# Swapping residues in a nanobody against an OmpR/PhoB-type domain

The nanobody in these trials covered a largely helical surface of an OmpR/PhoB-type domain-containing protein from Phytobacter massiliensis, where greasy side chains lay beside acidic ones and next to a loop. Every structure and every effect on binding described here was computed, and none was measured.

Target: MKLYGYFILPYTQFELSHRQLVNIERSMATRRTVRTVMADVYFRVLLYIVQNADKDIIRDDEIVATVWGPNAPEKIFRELNSIVDDLRIMLAPIGVDNYPLITRVGNEGYKIKSDMIEPLYSQSPACAA

Starting nanobody: EVQLVESGGGLVQPGGSLRLSCAASGSIISIDIMAWYRQAPGKGRELVAGINSGDATTYADSVKGRFTISRDNAKNTLYLQMNSLRPEDTAVYYCAFKIRPPGSPEDPRYWGQGTLVTVSS

Predicted structure:
């Protein structure tokens, strides 16, 4: 069993090896699969947030230190906020008002709803059939 | 160069409506997300609404039910229909797109110059 990504409710797969989001959005008129290959910074920010989903607060200084390094300039904190806004838009599903996946916590960091995230493992051949 | 141009701002009475447009021009391979932000005097810029490449939408709580984001992909144009406007909606409205230009693996965020919306009697 190998971790290959995360399922993010209601229908997004976050794939690690391909660094992409796979949104399977179904509407009344069409079925659509949307694949977004993520720029490196977006991938690493989302991965850190998802890997720390059990924390009450995922601190923005921890994210910045992990993704940009411990001496990142102050402007990077504004870049982080913009990246998280973009991630919320990218992850939004059709037909869900106020999608609550990632929220800002005070001036300190973010929280992600861990009950909306499930790890995805490679299946044994007996299970995949 | 990619440029974003907003239009449709103006002065409107409370309860009125406006429709903002934002057109992208230049050499464009793809557009990942499109969003409207606003900035009121003395305040920070805030996300108003966003739409992704799958046509899923996101709204700030303060505008839900009153504002509708939409796009026309053939024209690379983003719209914001603003109904039931309130004095609190007075701000400069900016569009922002993540656009991949030719020859680039990255899709930086581009900003328009803004269009002023004033809601006042």
């Amino acid at each position: 069993m190998k971790l290959y990504g995360y399922f993010i409710l209601p229908y997004t797969q976050f794939e690690l090896s391909h660094r992409q989001l796979v949104n399977i959005e179904r509407s009344m008129a069409t079925r659509r699969t949307v694949r977004t290959v993520m720029a490196d910074v977006y991938f690493r920010v989302l991965l850190y947030i998802v890997q720390n989903a059990d924390k009450d607060i995922i601190r923005d200084d921890e994210i910045v230190a992990t993704v940009w390094g411990p001496n990142a300039p102050e402007k990077i904190f504004r870049e982080l906020n913009s990246i998280v806004d973009d991630l919320r838009i990218m992850l939004a599903p059709i037909g869900v008002d106020n999608y609550p996946l990632i929220t800002r916590v005070g001036n300190e960091g973010y929280k992600i709803k861990s009950d909306m995230i499930e790890p995805l493992y490679s299946q044994s051949p007996a299970c995949a059939a | 160069e990619v440029q974003l141009v907003e239009s449709g701002g103006g002065l409107v009475q409370p309860g009125g409506s406006l429709r903002l447009s934002c057109a992208a021009s230049g050499s464009i391979i793809s557009i990942d997300i499109m969003a409207w932000y606003r900035q009121a005097p003395g305040k920070g810029r805030e996300l108003v609404a966003g739409i992704n490449s799958g046509d899923a939408t996101t709204y700030a709580d303060s505008v839900k039910g009153r504002f509708t984001i939409s796009r026309d992909n053939a024209k690379n144009t983003l719209y914001l229909q603003m109904n039931s406007l309130r004095p609190e909606d007075t701000a400069v409205y900016y569009c922002a797109f993540k656009i991949r230009p030719p020859g680039s693996p990255e899709d930086p965020r581009y900003w328009g110059q803004g269009t002023l919306v004033t809601v006042s009697s």

Numbering runs sequentially along each chain, without an antibody scheme. At the start, CDR1 and CDR2 faced the target's I89, M90 and the loop from A92 to I94, while CDR3 faced its Y42 and D86. Each trial made swaps in the parent sequence, the nanobody ranked highest up to that point, and was compared with it.

## Trial 1: S53L

S53 in CDR2 grazed the target's V34 and T36. With leucine there, predicted binding was essentially unchanged, and the swap was dropped. L53 only brushed T36, so its extra carbons apparently found little to bury against.

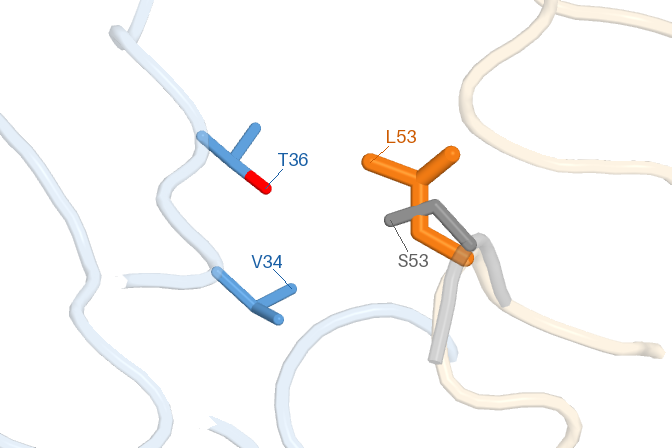
S53L near target V34 and T36, with the old side chain gray, the new one orange and target residues blue. Only one of the repeated predictions is pictured each time, with dashes for its possible hydrogen bonds; the text follows the consensus of the predictions, so the two can differ.

## Trial 2: G50E, N52H, T57E, R109P

In CDR2, G50 and T57 lightly touched target I89 and A92, respectively, while N52 hydrogen-bonded to the backbone of I89, M90 and A92. R109 in CDR3 formed a salt bridge with target D86 and hydrogen bonds to Y42 and the S82 backbone.

The variant fell far behind in the prediction and could not be placed reliably on the target. Proline cannot replace arginine's charge or hydrogen bonds, but any of the four swaps may have contributed.

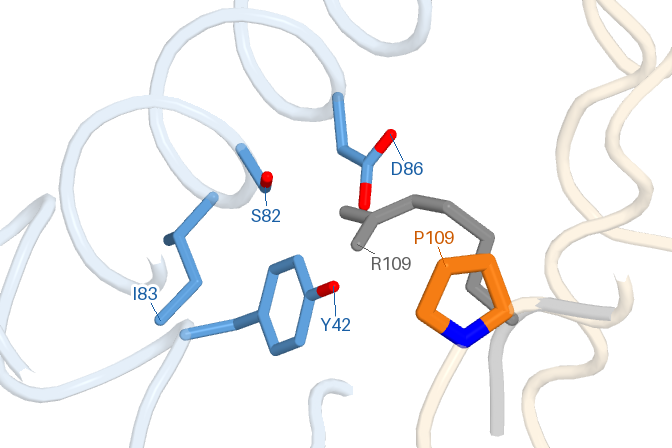
R109P near target Y42, S82 and D86, with the variant laid onto the parent's pose.

## Trial 3: T58I

T58 in CDR2 made only glancing contact with target R88, I89 and A92. Isoleucine was expected to enhance affinity, and the variant became the parent sequence.

I58 packed against R88 and I89. Replacing a hydroxyl with hydrocarbon while keeping the branched shape probably suited I89 and the aliphatic stem of R88. Framework Y37 also gained a hydrogen bond to target D85, although N52 lost its bond to the M90 backbone.

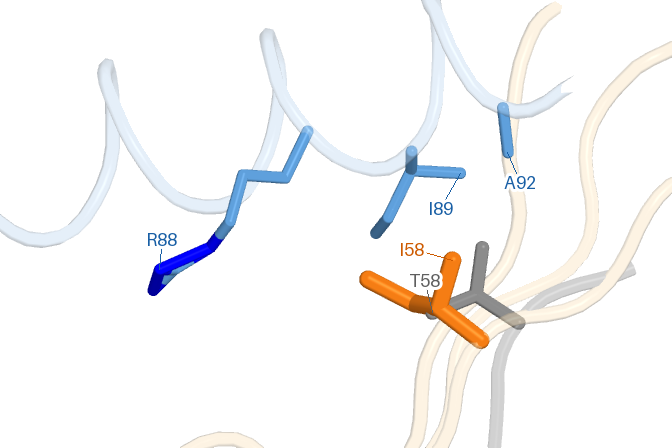
T58I beside target R88, I89 and A92.

## Trial 4: I33T, I51L, S53L, E106L

I33 in CDR1 rested on target D86, I89 and M90. In CDR2, I51 skimmed target I89 and S53 had no lasting contact, while E106 in CDR3 skimmed A39. Predicted binding was reduced, so the parent sequence stayed.

L53 now packed on V34, and L51 and L106 remained marginal. T33 kept I89 and M90 but lost D86, and Y37 lost its bond to D85. A hydroxyl beside the greasy pair may have been unfavorable, though it was not tested alone.

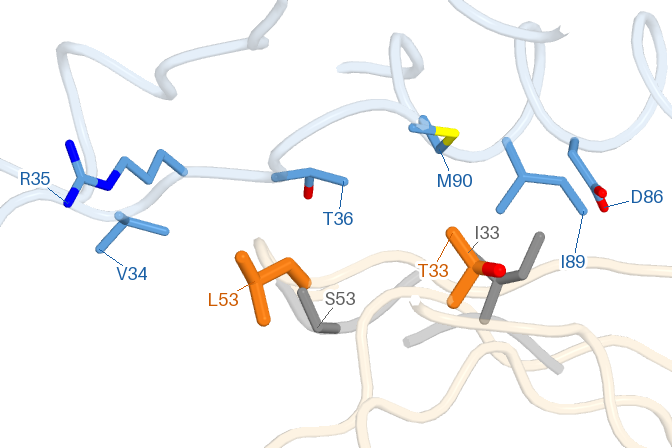
I33T and S53L with target V34, D86, I89 and M90.

## Trial 5: R109N

R109 hydrogen-bonded to target Y42 and paired with D86. Asparagine was expected to reduce affinity sharply and was not kept. No dependable binding pose remained. This lone swap suggests that arginine's reach and positive charge anchored CDR3 in a way a short, neutral amide could not.

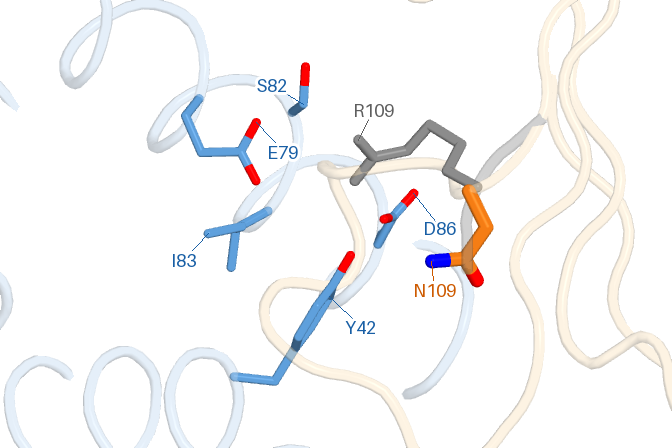
R109N near target Y42, E79 and D86, with the variant laid onto the parent's pose.

## Trial 6: G54V, A56G

In CDR2, G54 grazed target I94, and A56 packed on A92, P93 and I94. The pair of swaps came out ahead in the prediction, and both were carried forward.

V54 lightly touched target N23, R26, V34 and I94, G56 only brushed the loop, and N52 regained its bond to the M90 backbone. Removing a methyl group may have let CDR2 settle better, but the valine could share the credit.

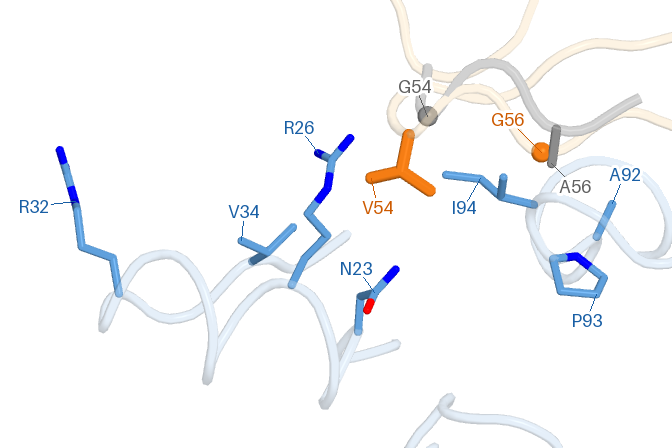
G54V and A56G near target R26, V34, A92, P93 and I94.

## Trial 7: N52S, G56L

N52 bonded to the backbone of target I89, M90 and A92, and G56 lay lightly against A92, P93 and I94. Predicted binding was greatly reduced, and neither swap was retained.

S52 lost those bonds and scarcely reached I89. L56 packed on I94, and new packing appeared elsewhere, including V54 on target V34. The bulky leucine may have displaced CDR2, though the two swaps could not be separated here.

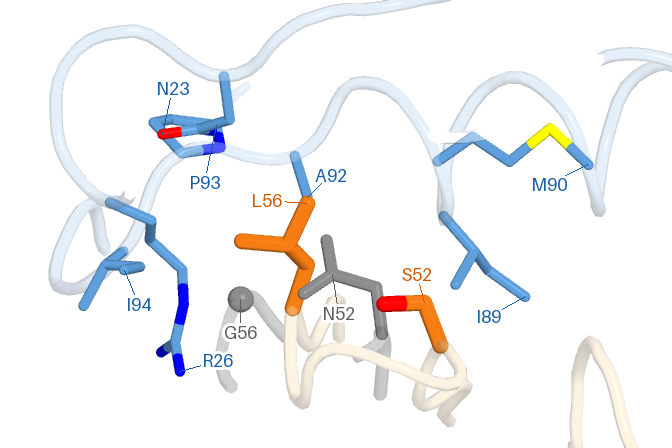
N52S and G56L with target I89, M90, A92 and I94.

## Trial 8: G56S

G56, just touching the target's loop, was now swapped alone. Serine came out behind in the prediction and was discarded.

S56 packed on target A92, P93 and I94 and hydrogen-bonded to the A92 and I94 backbone, while N52 lost its bond to M90. More contact was evidently not enough. Even a small side chain may have disturbed the fit that glycine allowed.

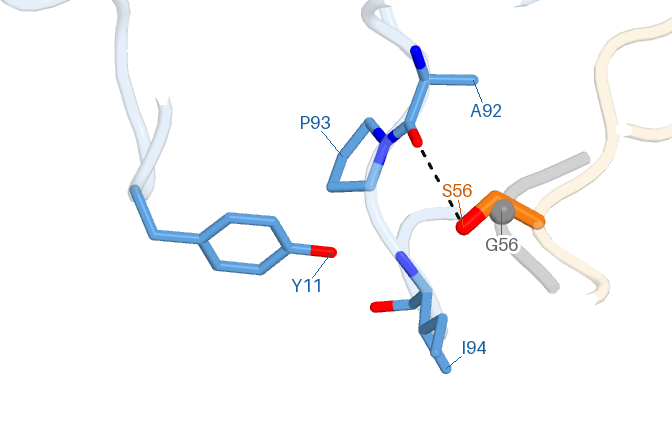
G56S against target A92, P93 and I94.

## Trial 9: I33V, K98L, P101A, D107P

I33 packed on target D86, I89 and M90. In CDR3, K98 hydrogen-bonded to target Y42 and packed on Y42, D86 and M90, P101 had no persistent contact, and D107 grazed A39. Predicted binding improved, and all four swaps entered the parent sequence.

V33 kept I89 and M90, L98 lay on Y42 and D86, P107 packed on Y42, and A101 remained uninvolved. The nanobody's D32, Y37 and R109 also gained packing on target T36, D85 and S82, respectively. Nonpolar cover for the Y42 ring plausibly helped, but no single swap can be credited.

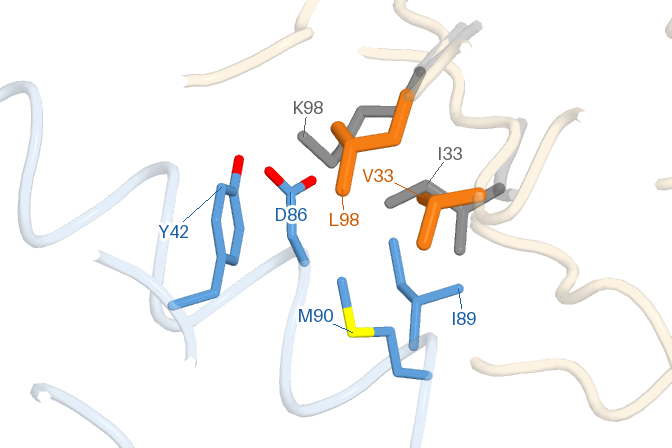
I33V and K98L with target Y42, D86, I89 and M90.

## Trial 10: N52S, V54E

N52 held its bonds to the target backbone, and V54 now packed on target R26. Predicted binding stayed about level, so the parent sequence stood.

S52 packed on I89 without the bonds, while E54 formed a salt bridge with R26. A gain may have offset a loss, or both swaps may have mattered little. Either way, serine was tolerated here, which casts more suspicion on G56L in trial 7.

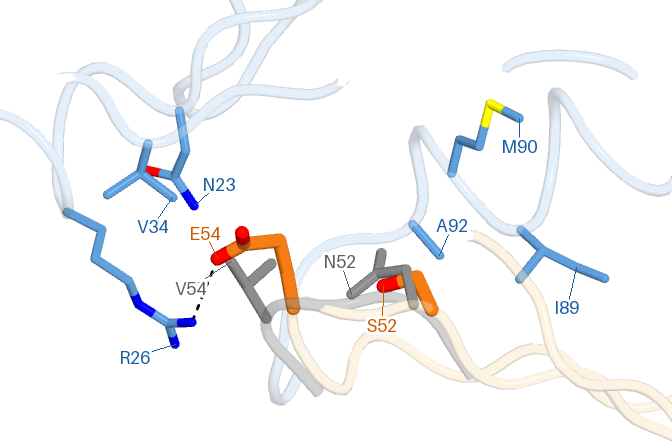
N52S and V54E with target R26, I89, M90 and A92.

## Trial 11: L98M

L98 packed against target Y42 and D86. Methionine was expected to reduce affinity and was set aside. M98 kept these contacts and also reached M90, so the contacts do not explain the decline. Ordering a more flexible side chain may have carried a cost.

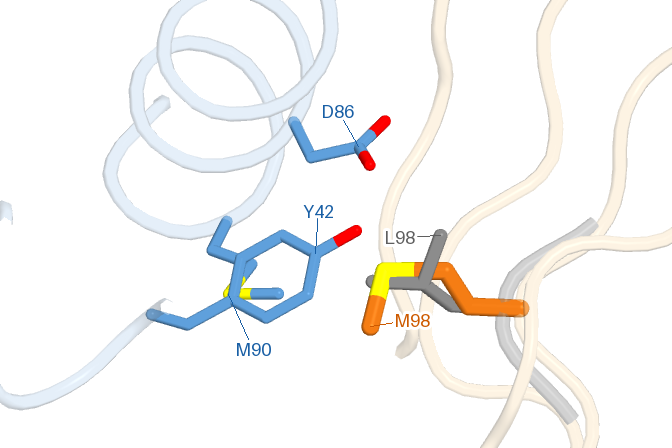
L98M beside target Y42, D86 and M90.

## Trial 12: S53R, I58F

S53 brushed target T36, and I58 sat on R88 and I89. The variant came out far behind in the prediction, with no trustworthy pose, and was dropped. Both swaps added bulk, so crowding is a possible cause, but which one mattered is unresolved.

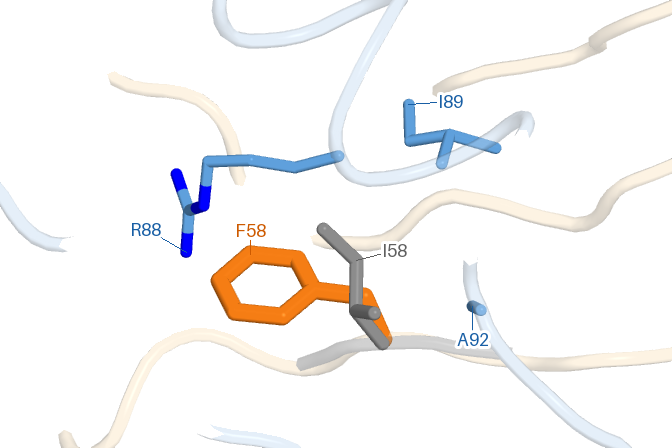
I58F near target R88, I89 and A92, with the variant laid onto the parent's pose.

## Trial 13: L98N

This swap put an amide in place of the leucine lying on target Y42 and D86. Predicted binding was reduced, and leucine stayed.

N98 hydrogen-bonded to Y42 but gave up the packing, and Y37 lost its bond to D85, although I58 gained contact with target A92. Together with the methionine result, this suggests that both leucine's nonpolar surface and its shape mattered.

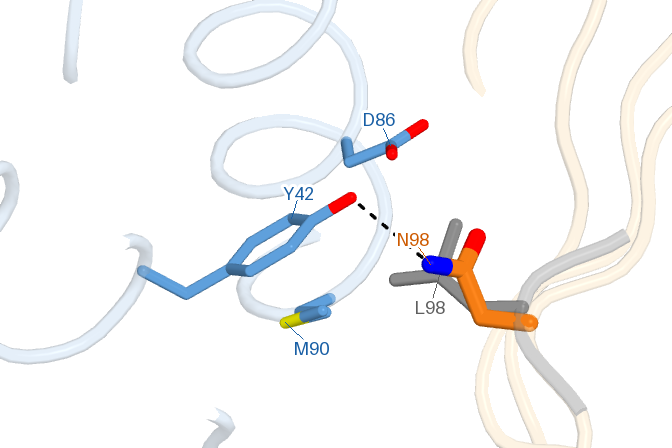
L98N beside target Y42, D86 and M90.

## Trial 14: G56M

G56 still only skimmed target A92, P93 and I94. Methionine fell behind in the prediction and was not adopted.

M56 packed on that loop, the V54 backbone bonded to target R26, and P108 reached target A39, but N52 lost its bond to A92. As with serine, filling this position seemed to cost a neighboring hydrogen bond.

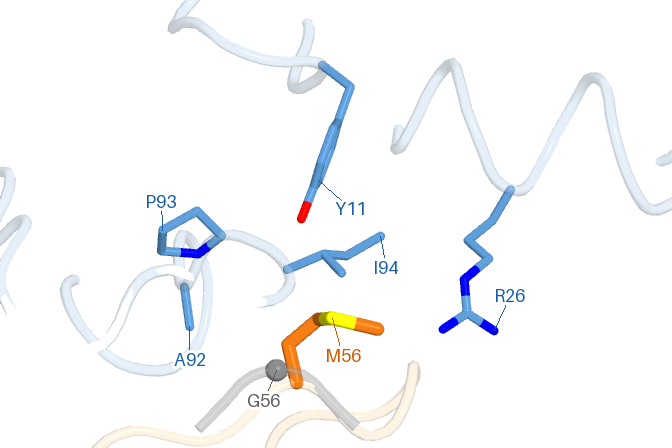
G56M with target R26, A92, P93 and I94.

## Trial 15: D55E, G56N, T57I, I58L

D55, G56 and T57 lightly touched the target between A92 and V96, and I58 packed on R88 and I89. These CDR2 swaps were expected to reduce affinity severely, leaving the parent sequence in place.

E55 made no stable contact, I57 grazed A92, and L58 kept the packing. N56 bonded to the A92 backbone and packed on P93 and I94, while framework K64 lost a hydrogen bond to target N98. Losing the glycine is a likely contributor, though the others may have added to it.

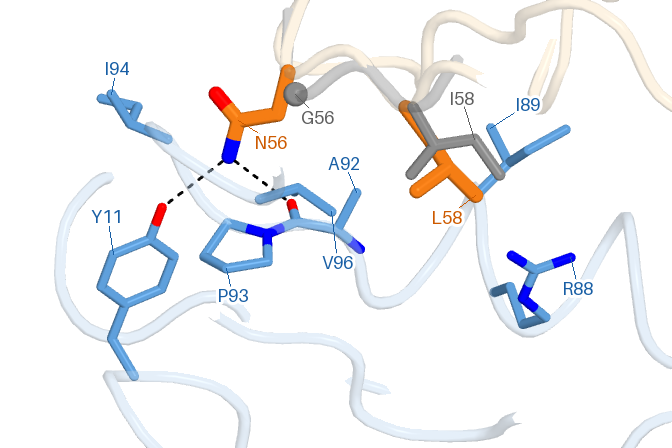
G56N and I58L with target R88, I89, A92, P93 and I94.

## Trial 16: V33Y, V54Y, P107Y, R109Y

V33 packed on target I89 and M90, V54 on R26, and P107 on Y42. R109 bonded to Y42, packed on S82 and formed salt bridges with E79 and D86.

Predicted binding dropped steeply with the four tyrosines, and none was kept. No reliable pose emerged. Losing the arginine could have been enough, as in trial 5, and the rings may also have crowded the interface.

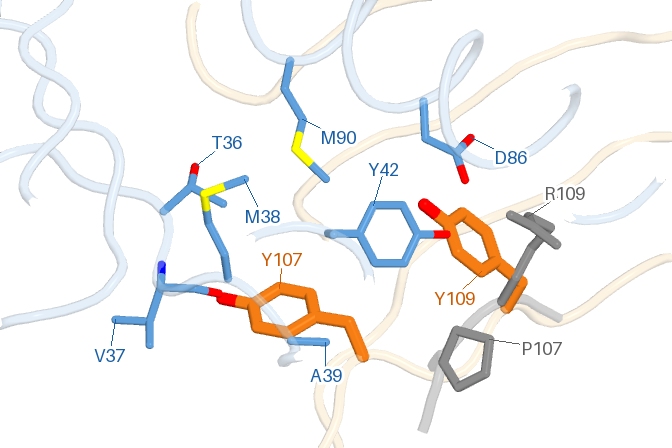
P107Y and R109Y near target A39, Y42 and D86, with the variant laid onto the parent's pose.

## What this target wants from a binder

The best design came from trial 9 and carried I33V, G54V, A56G, T58I, K98L, P101A and D107P. It came out far ahead of the start in the prediction, with a confidently modelled interface.

Final nanobody: EVQLVESGGGLVQPGGSLRLSCAASGSIISIDVMAWYRQAPGKGRELVAGINSVDGTIYADSVKGRFTISRDNAKNTLYLQMNSLRPEDTAVYYCAFLIRAPGSPEPPRYWGQGTLVTVSS

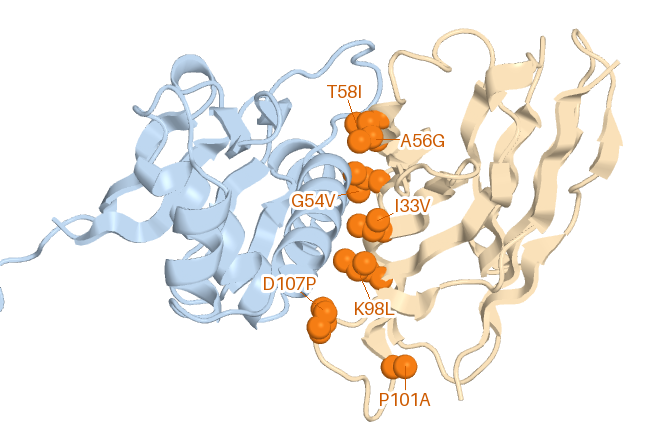
The final complex, with the target pale blue, the nanobody pale orange and side chains that differ from the start as orange spheres.

The predictions favor arginine at nanobody position 109, reaching the target's Y42, E79 and D86. Around it they favor compact nonpolar side chains: leucine at 98 and proline at 107 against Y42, valine at 33 on I89 and M90, and isoleucine at 58 on R88 and I89. Of these, only I58 and L98 were supported by single swaps.

In CDR2, they favor glycine at 56 beside the target's A92 to I94 loop. N52 supplied hydrogen bonds to the target backbone, although serine was tolerated when paired with a glutamate at 54 facing R26. Framework Y37 and K64 added bonds to target D85 and N98.

They disfavor replacing R109, giving position 56 a side chain, putting methionine or asparagine at 98, and adding several large residues at once. Extra contacts alone were a poor guide to predicted affinity.